# Designing a minibinder for electron transfer flavoprotein subunit beta

Our target is electron transfer flavoprotein subunit beta: MADLRVLVGVKRVIDFAVKIRVKPDKSGVVTDGVKHSMNPFCEIAVEEAVRLKEKKLAKEVIAVSCGPLQCQETIRTALAMGADRGIHVEVSEAEAQRLGPLQVSRLLSALAQKEKVGLVLLGKQAIDDDCNQTGQMTAAMLDWPQGTFASKLALEGDKLTVEREIDGGLETIRLKLPAVVTTDLRLNEPRYATLPNIMVSWARARPKPF

Our starting minibinder is: PSFEELLERLSKEDEGGDKRFQHVRPPLDPDSEEEWLERALAKLDRNPNPDPELRAFYERELERYRRARRQ

The predicted pose of the binder on its target:
Amino acid sequence: MADLRVLVGVKRVIDFAVKIRVKPDKSGVVTDGVKHSMNPFCEIAVEEAVRLKEKKLAKEVIAVSCGPLQCQETIRTALAMGADRGIHVEVSEAEAQRLGPLQVSRLLSALAQKEKVGLVLLGKQAIDDDCNQTGQMTAAMLDWPQGTFASKLALEGDKLTVEREIDGGLETIRLKLPAVVTTDLRLNEPRYATLPNIMVSWARARPKPF
Amino acid sequence: PSFEELLERLSKEDEGGDKRFQHVRPPLDPDSEEEWLERALAKLDRNPNPDPELRAFYERELERYRRARRQ
Repeated sequence: MADLRVLVGVKRVIDFAVKIRVKPDKSGVVTDGVKHSMNPFCEIAVEEAVRLKEKKLAKEVIAVSCGPLQCQETIRTALAMGADRGIHVEVSEAEAQRLGPLQVSRLLSALAQKEKVGLVLLGKQAIDDDCNQTGQMTAAMLDWPQGTFASKLALEGDKLTVEREIDGGLETIRLKLPAVVTTDLRLNEPRYATLPNIMVSWARARPKPF
Repeated sequence: PSFEELLERLSKEDEGGDKRFQHVRPPLDPDSEEEWLERALAKLDRNPNPDPELRAFYERELERYRRARRQ
């Protein structure tokens, strides 16, 4: 579908490579300035969506992240990778602690309808850490078919072929768009952010007026 | 183009605001979540082939909110 919009859910995690320091007065651990990065499964989902756009199979990639203000950094990374728009679903830090699969699935399904997307891509555990409930619930709320743990995707017209991992082996299934798909780490190798995309992301990070 | 030239060009282009980055603020208070769950269950009742795991999840969540309200 040349008019396909893709919605990609992205989640922020602390970069495990950043050093953890204890404050000199032993009052706690220094977490200010700790680099936060995108969940690796979410990087896979963004990369796949951008590849669909580069193949002219999608016209627009929309990245969405739910959380406090720090989620803007994660969305900027998705824009630097080639996403076209970012939507920050702003919640307070207290509300963020209560975000679960229910709340996130409500948000994703509402946004998918509002933006008239034909495909929702989520990294495995992209929005929650407990299980793949968010993808399943989003698909059920939309009444869309679901492909899970995708390790290969191919789109021809409105038909999406998904190779996935299941108990006991691999399965290839075929879905009609619109659909929800969760990604596996084996789906692709995410690009590094390009220099022009990084500079656009930095410009968008300018402080907004009150 | 050099890196410095790209930075200057992007700064000029982005001065008018960036429509590509949106903020939304959803209603996530417990009352609105309870009401949503009630509507979601009603929708499932109209579905001829409902997902039984989704229904069970909604029922558990709704009871959790109702129990918390009653203390």

Every structure and binding change we discuss is a computed prediction, not a laboratory measurement.

## The binder's helices and strand

We begin with Leu54Thr, in the binder's third helix. The starting design has no reliable docking position, so we cannot say what the leucine touches. The substitution likely makes the binder neither tighter nor looser. Its placement remains uncertain, and we keep the start as the current lead.

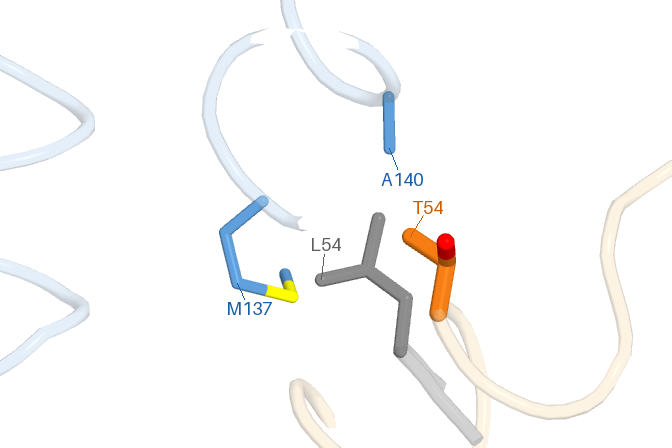
Leu54Thr near target Met137 and Ala140, with the old side chain in gray, the new one in orange and target residues in blue. Dashes in these pictures mark polar contacts in a single prediction; a bond that most other predictions lack is treated as absent in the text.

Next comes Arg20Glu + Val24Ile, in a loop and the adjoining strand, again with no dependable contacts beforehand. This pair is predicted to weaken binding. Neither design docks convincingly, so contacts cannot tell us why.

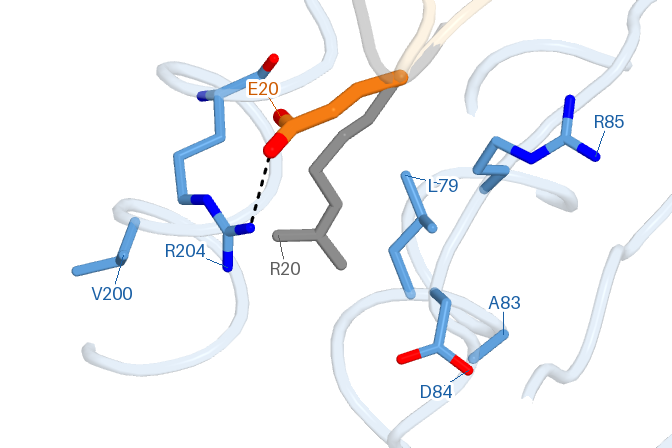
Arg20Glu with target Leu79, Asp84 and Arg85.

Phe3Leu + Leu10Ile + Asp14Glu alters the first helix and the following loop, whose partners are equally unknown. Compared with the current lead, it is predicted to preserve affinity. These conservative changes leave the docking unresolved, and we drop them.

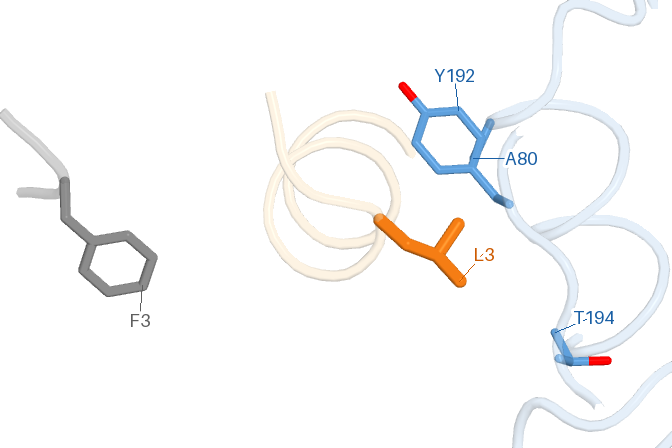
Phe3Leu near target Ala80, Tyr192 and Thr194, with the old binder laid onto the new pose.

Now consider Phe21Ile, at a strand position with no established partner. Its modelled binding is stronger than that of the current lead, so we carry it forward. A defined pose emerges, with Ile21 resting against target Ile75 and Leu79. A beta-branched side chain favors an extended backbone, and it may also fit this hydrophobic patch better than a ring does.

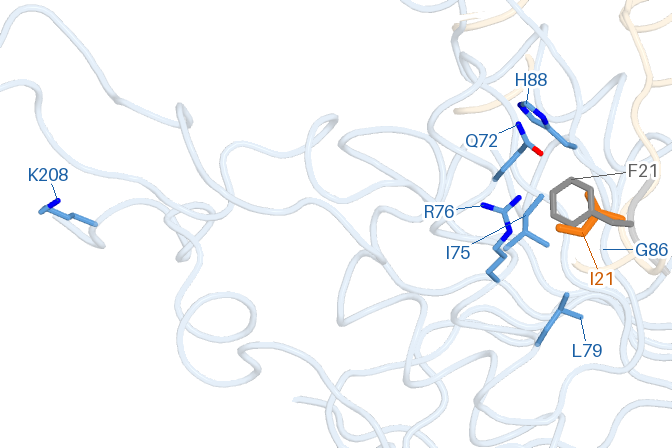
Phe21Ile with target Ile75, Arg76, Leu79 and His88.

## Around the target's Arg106 and strand edge

Ser32Asp + Trp36Phe changes the binder's second helix. Ser32 only grazes target Arg106, while Trp36 lies against target Leu102, Arg106 and Met141. The pair confers greatly improved predicted binding and becomes the current lead. Asp32 forms a salt bridge with Arg106, Phe36 keeps the tryptophan's partners, and binder Lys43 pairs with target Asp143, although binder Arg39 comes close to the like-charged Arg106. Charge pairing beside a compact ring is a plausible explanation, but we cannot divide the credit.

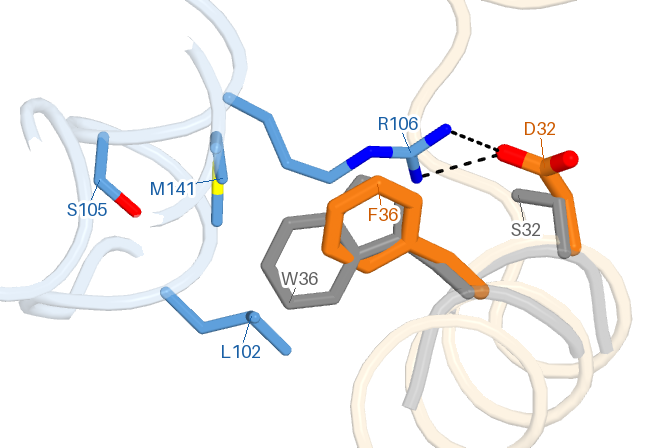
Ser32Asp + Trp36Phe with target Leu102, Arg106 and Met141.

Take Gln22Asp + Leu28Phe. Gln22 makes backbone hydrogen bonds to target Gly86 and His88, as neighboring strands do in a sheet, and Leu28, in a loop, touches target Glu95. This variant likely makes a looser binder. The backbone bonds survive, but the pose shifts. Phe28 reaches target Arg106 and Leu107, while binder Phe3 loses both and binder Leu7 loses Leu107. In this setting, the new ring may be competing with the first helix.

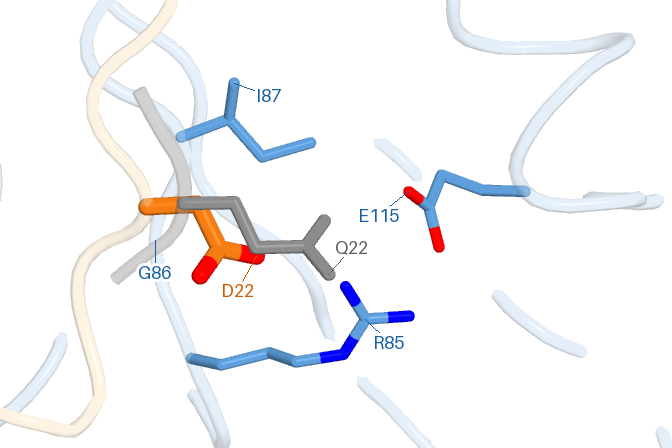
Gln22Asp with target Arg85, Gly86, Ile87 and Glu115.

Leu10Tyr + Gln22Asp combines the same strand substitution with one at a loop leucine that has no stable partner. It is predicted to leave binding as is, and the current lead stays. Tyr10 lies against target Leu111 and Lys114 and hydrogen-bonds to Glu115, while Asp22 adds a salt bridge to target Arg85. Binder His23 loses a hydrogen bond to target His88, which may offset some of this. Extra contacts do not guarantee a gain.

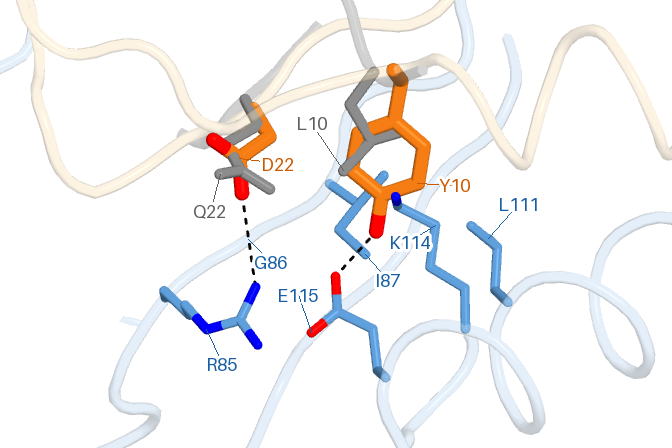
Leu10Tyr + Gln22Asp with target Arg85, Leu111, Lys114 and Glu115.

## The helical contacts

Arg60Gln replaces a third-helix residue that just brushes target Gln133. Affinity is expected to hold steady, and we do not adopt it. Gln60 has no lasting target contact, which suggests that this position contributes little.

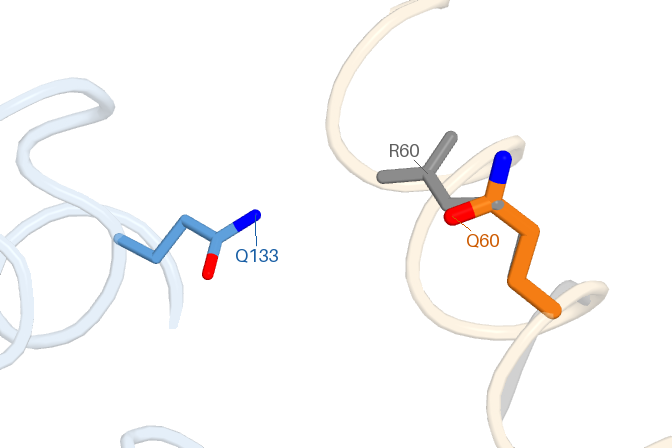
Arg60Gln with target Gln133.

Phe3Arg + Glu33Asp + Tyr58Lys touches all three helices. On the target, Phe3 contacts Arg106 and Leu107, Glu33 contacts Gln103, and Tyr58 contacts Met137. Computed binding is far weaker than that of the current lead. The binder no longer settles into a reliable pose. Replacing two packing rings with positive charges, one beside Arg106, is a likely cause, though no substitution is tested alone.

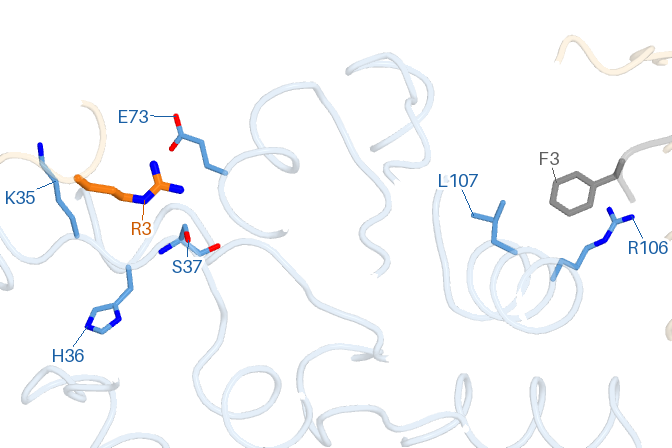
Phe3Arg with target Arg106 and Leu107 among the residues drawn, the variant laid onto the earlier design's pose.

Next is Glu8Met + Leu10Lys + Phe36Ile + Glu53Pro. Glu8 and Glu53 lightly touch target Lys114 and Gln136, respectively, Leu10 has no regular partner, and Phe36 covers target Leu102, Arg106 and Met141. The set confers diminished predicted binding. Ile36 keeps only Arg106, and the other three new residues make no persistent contact. Isoleucine may be too short to span the patch, and proline may also disturb the third helix.

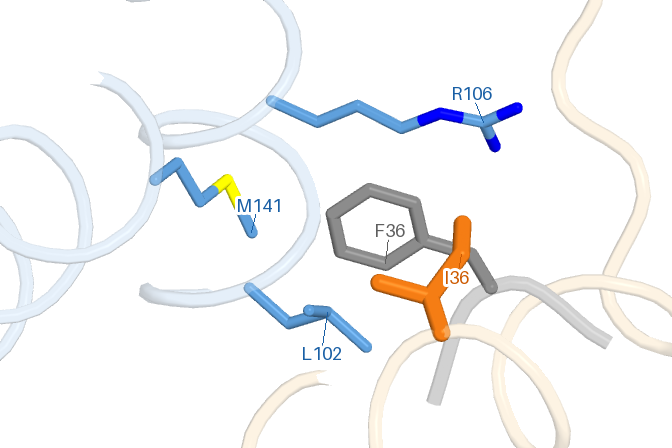
Phe36Ile with target Leu102, Arg106 and Met141.

In Glu4Lys + Leu28Gln + Phe36Glu + Tyr65Gln, all four original residues touch the target. Glu4 forms a salt bridge with Arg106, Leu28 meets Glu95, Phe36 covers its patch, and Tyr65 hydrogen-bonds to Gln103. The variant likely makes a much looser binder. Its docking becomes uncertain. Reversing a charge beside Arg106 and putting a carboxylate against hydrophobic residues could each contribute.

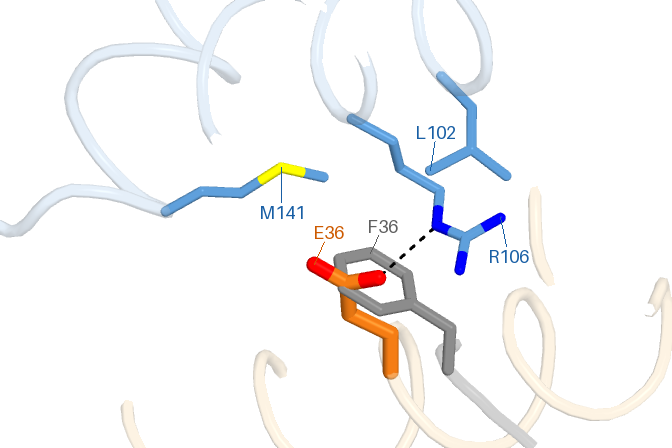
Phe36Glu with target Leu102, Arg106 and Met141.

## The strand and its flanking loops

Leu10Tyr + Gln22Asp + Pro26Val revisits an earlier pair. Leu10 still lacks a partner, Gln22 pairs with the target's strand, and Pro26 sits against target Val89 and Val91. This combination is predicted to strengthen binding, and it becomes the current lead. Tyr10 and Asp22 make their earlier contacts, with Tyr10 also reaching target Ile87. Val26 packs against Val89 and forms a backbone hydrogen bond with target Glu90.

Since the pair alone made no difference, Pro26Val accounts for the gain in this background. Proline has no backbone NH to donate, so valine probably lets the strand pairing extend.

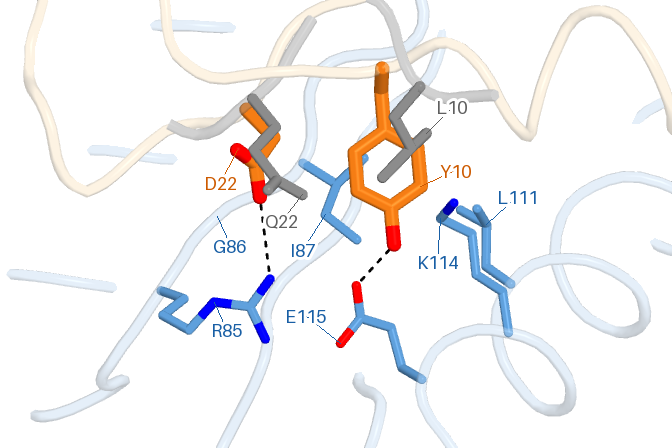
Leu10Tyr + Gln22Asp with target Arg85, Ile87, Leu111, Lys114 and Glu115.

Now we try Phe3Val + Leu28Phe + Asn47Gln + Phe57Tyr. Phe3 contacts target Arg106 and Leu107, and Leu28 now touches target Val91, Glu95, Arg98 and Gln103. Asn47 has no steady partner, and Phe57 meets target Gln133 and Met137. The set is predicted to enhance affinity, and we keep all four.

Phe28 nestles among target Val91, Leu99, Gln103 and Leu107, while Val3 retains only Arg106. Gln47 hydrogen-bonds to the backbone of target Ala140 and touches Asp143, Tyr57 stays on Met137, and binder Glu8 gains a salt bridge to target Lys114. Recall that Phe28 was part of a poorer variant when Phe3 was present. The smaller valine may now make room for it, although the backgrounds differ in other ways too.

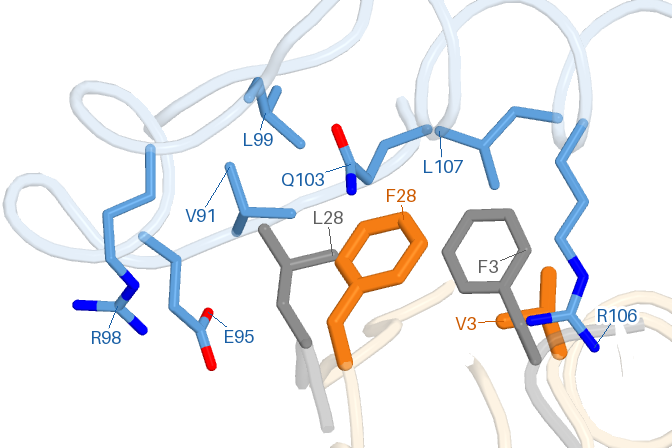
Phe3Val + Leu28Phe with target Val91, Leu99, Gln103, Arg106 and Leu107.

## The faces around Arg106 and Met137

Asp32Glu + Leu54Gly alters the binder's salt bridge to target Arg106 and a leucine resting on target Met137. Modelled binding is weaker than that of the current lead. Glu32 keeps the bridge, but Gly54 leaves Met137 and only skims target Gln133 and Gln136. Some contacts around the first helix also disappear. Glycine's lack of packing and poor helix propensity may be responsible, though the longer acid could also matter.

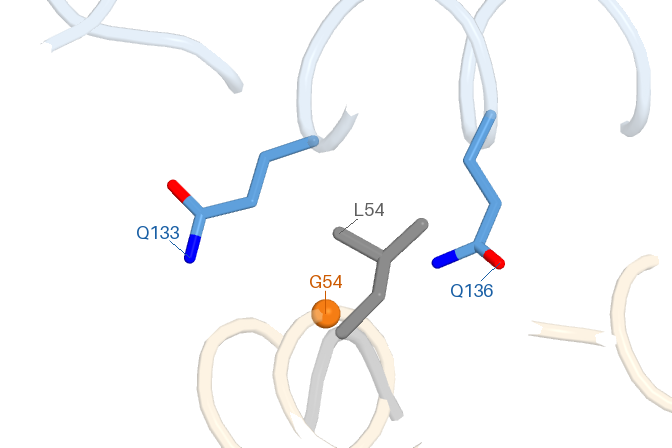
Leu54Gly with target Gln133 and Gln136, the old binder laid onto the new pose.

Phe36Asp on its own replaces the ring that now lies against target Arg106 and Met141. It confers greatly diminished predicted binding. Asp36 forms a salt bridge with Arg106 but loses Met141, while binder Val3 and Glu4 lose their hold on Arg106. Apparently another charge pair cannot replace broad hydrophobic packing, which agrees with the isoleucine and glutamate variants here.

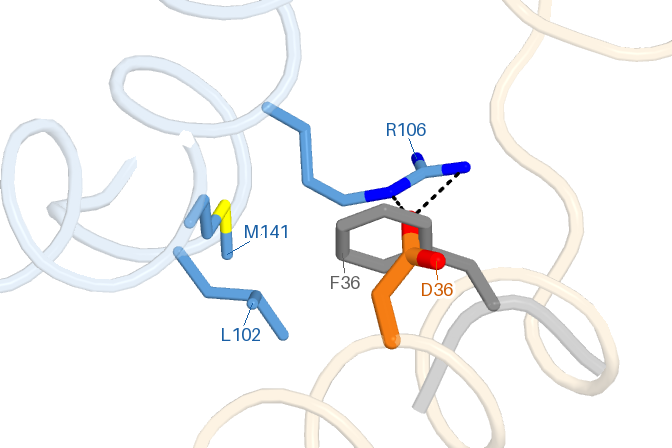
Phe36Asp with target Leu102, Arg106 and Met141.

Consider Glu8Trp + Phe28Leu + Asp32Ile. Glu8 and Asp32 form salt bridges with target Lys114 and Arg106, respectively, and Phe28 fills the patch by target Leu99 and Leu107. This variant likely makes a much looser binder. Trp8 merely leans on Lys114, Ile32 hardly reaches Arg106, and Leu28 returns toward target Glu95 and Arg98. Binder Glu4 loses its bridge too. The lost charge pairing and reduced hydrophobic packing probably both count.

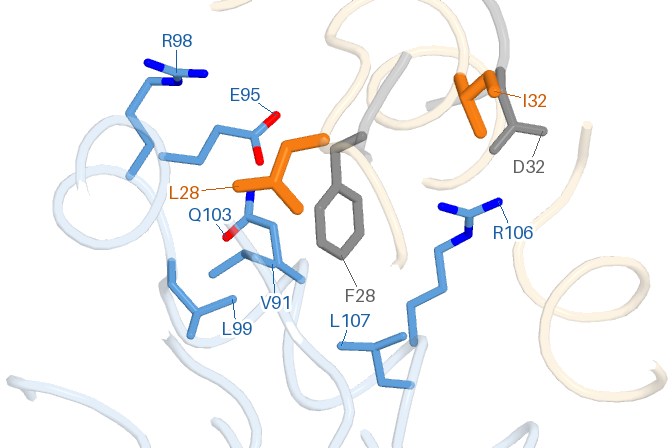
Phe28Leu + Asp32Ile with target Val91, Glu95, Leu99, Arg106 and Leu107.

## What this target wants

Our best design combines Phe21Ile, Ser32Asp + Trp36Phe, Leu10Tyr + Gln22Asp + Pro26Val, and Phe3Val + Leu28Phe + Asn47Gln + Phe57Tyr. It has a confidently modelled interface and is predicted to bind far better than the start.

Its sequence is: PSVEELLERYSKEDEGGDKRIDHVRVPFDPDDEEEFLERALAKLDRQPNPDPELRAYYERELERYRRARRQ

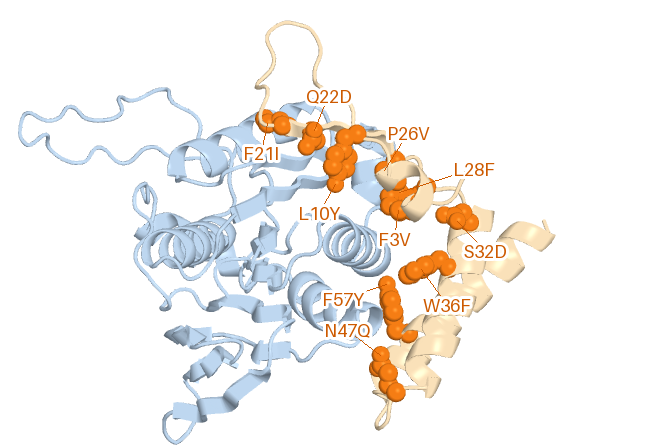
The whole final complex, with the target in pale blue, the binder in pale orange and side chains that differ from the start as orange spheres.

The predictions favor a binder strand that pairs with target Gly86, His88 and Glu90, with beta-branched residues at binder positions 21 and 26. They favor a ring at 36 against target Arg106 and Met141, and Phe28 by target Leu99 and Leu107 when position 3 is small. Binder Leu54, Tyr57 and Tyr58 cover target Met137, while Leu7 and Tyr10 cover target Leu111. Around this packing, acids at binder positions 4 and 32 meet target Arg106, and one at 8 meets target Lys114.

The clearest thing to avoid is trading the ring at 36 for an acid, and proline at 26 also looks unfavorable. Combined substitutions argue, less directly, against positive charges at 3 or 4, a hydrophobic residue at 32, glycine at 54, and large rings at both 3 and 28.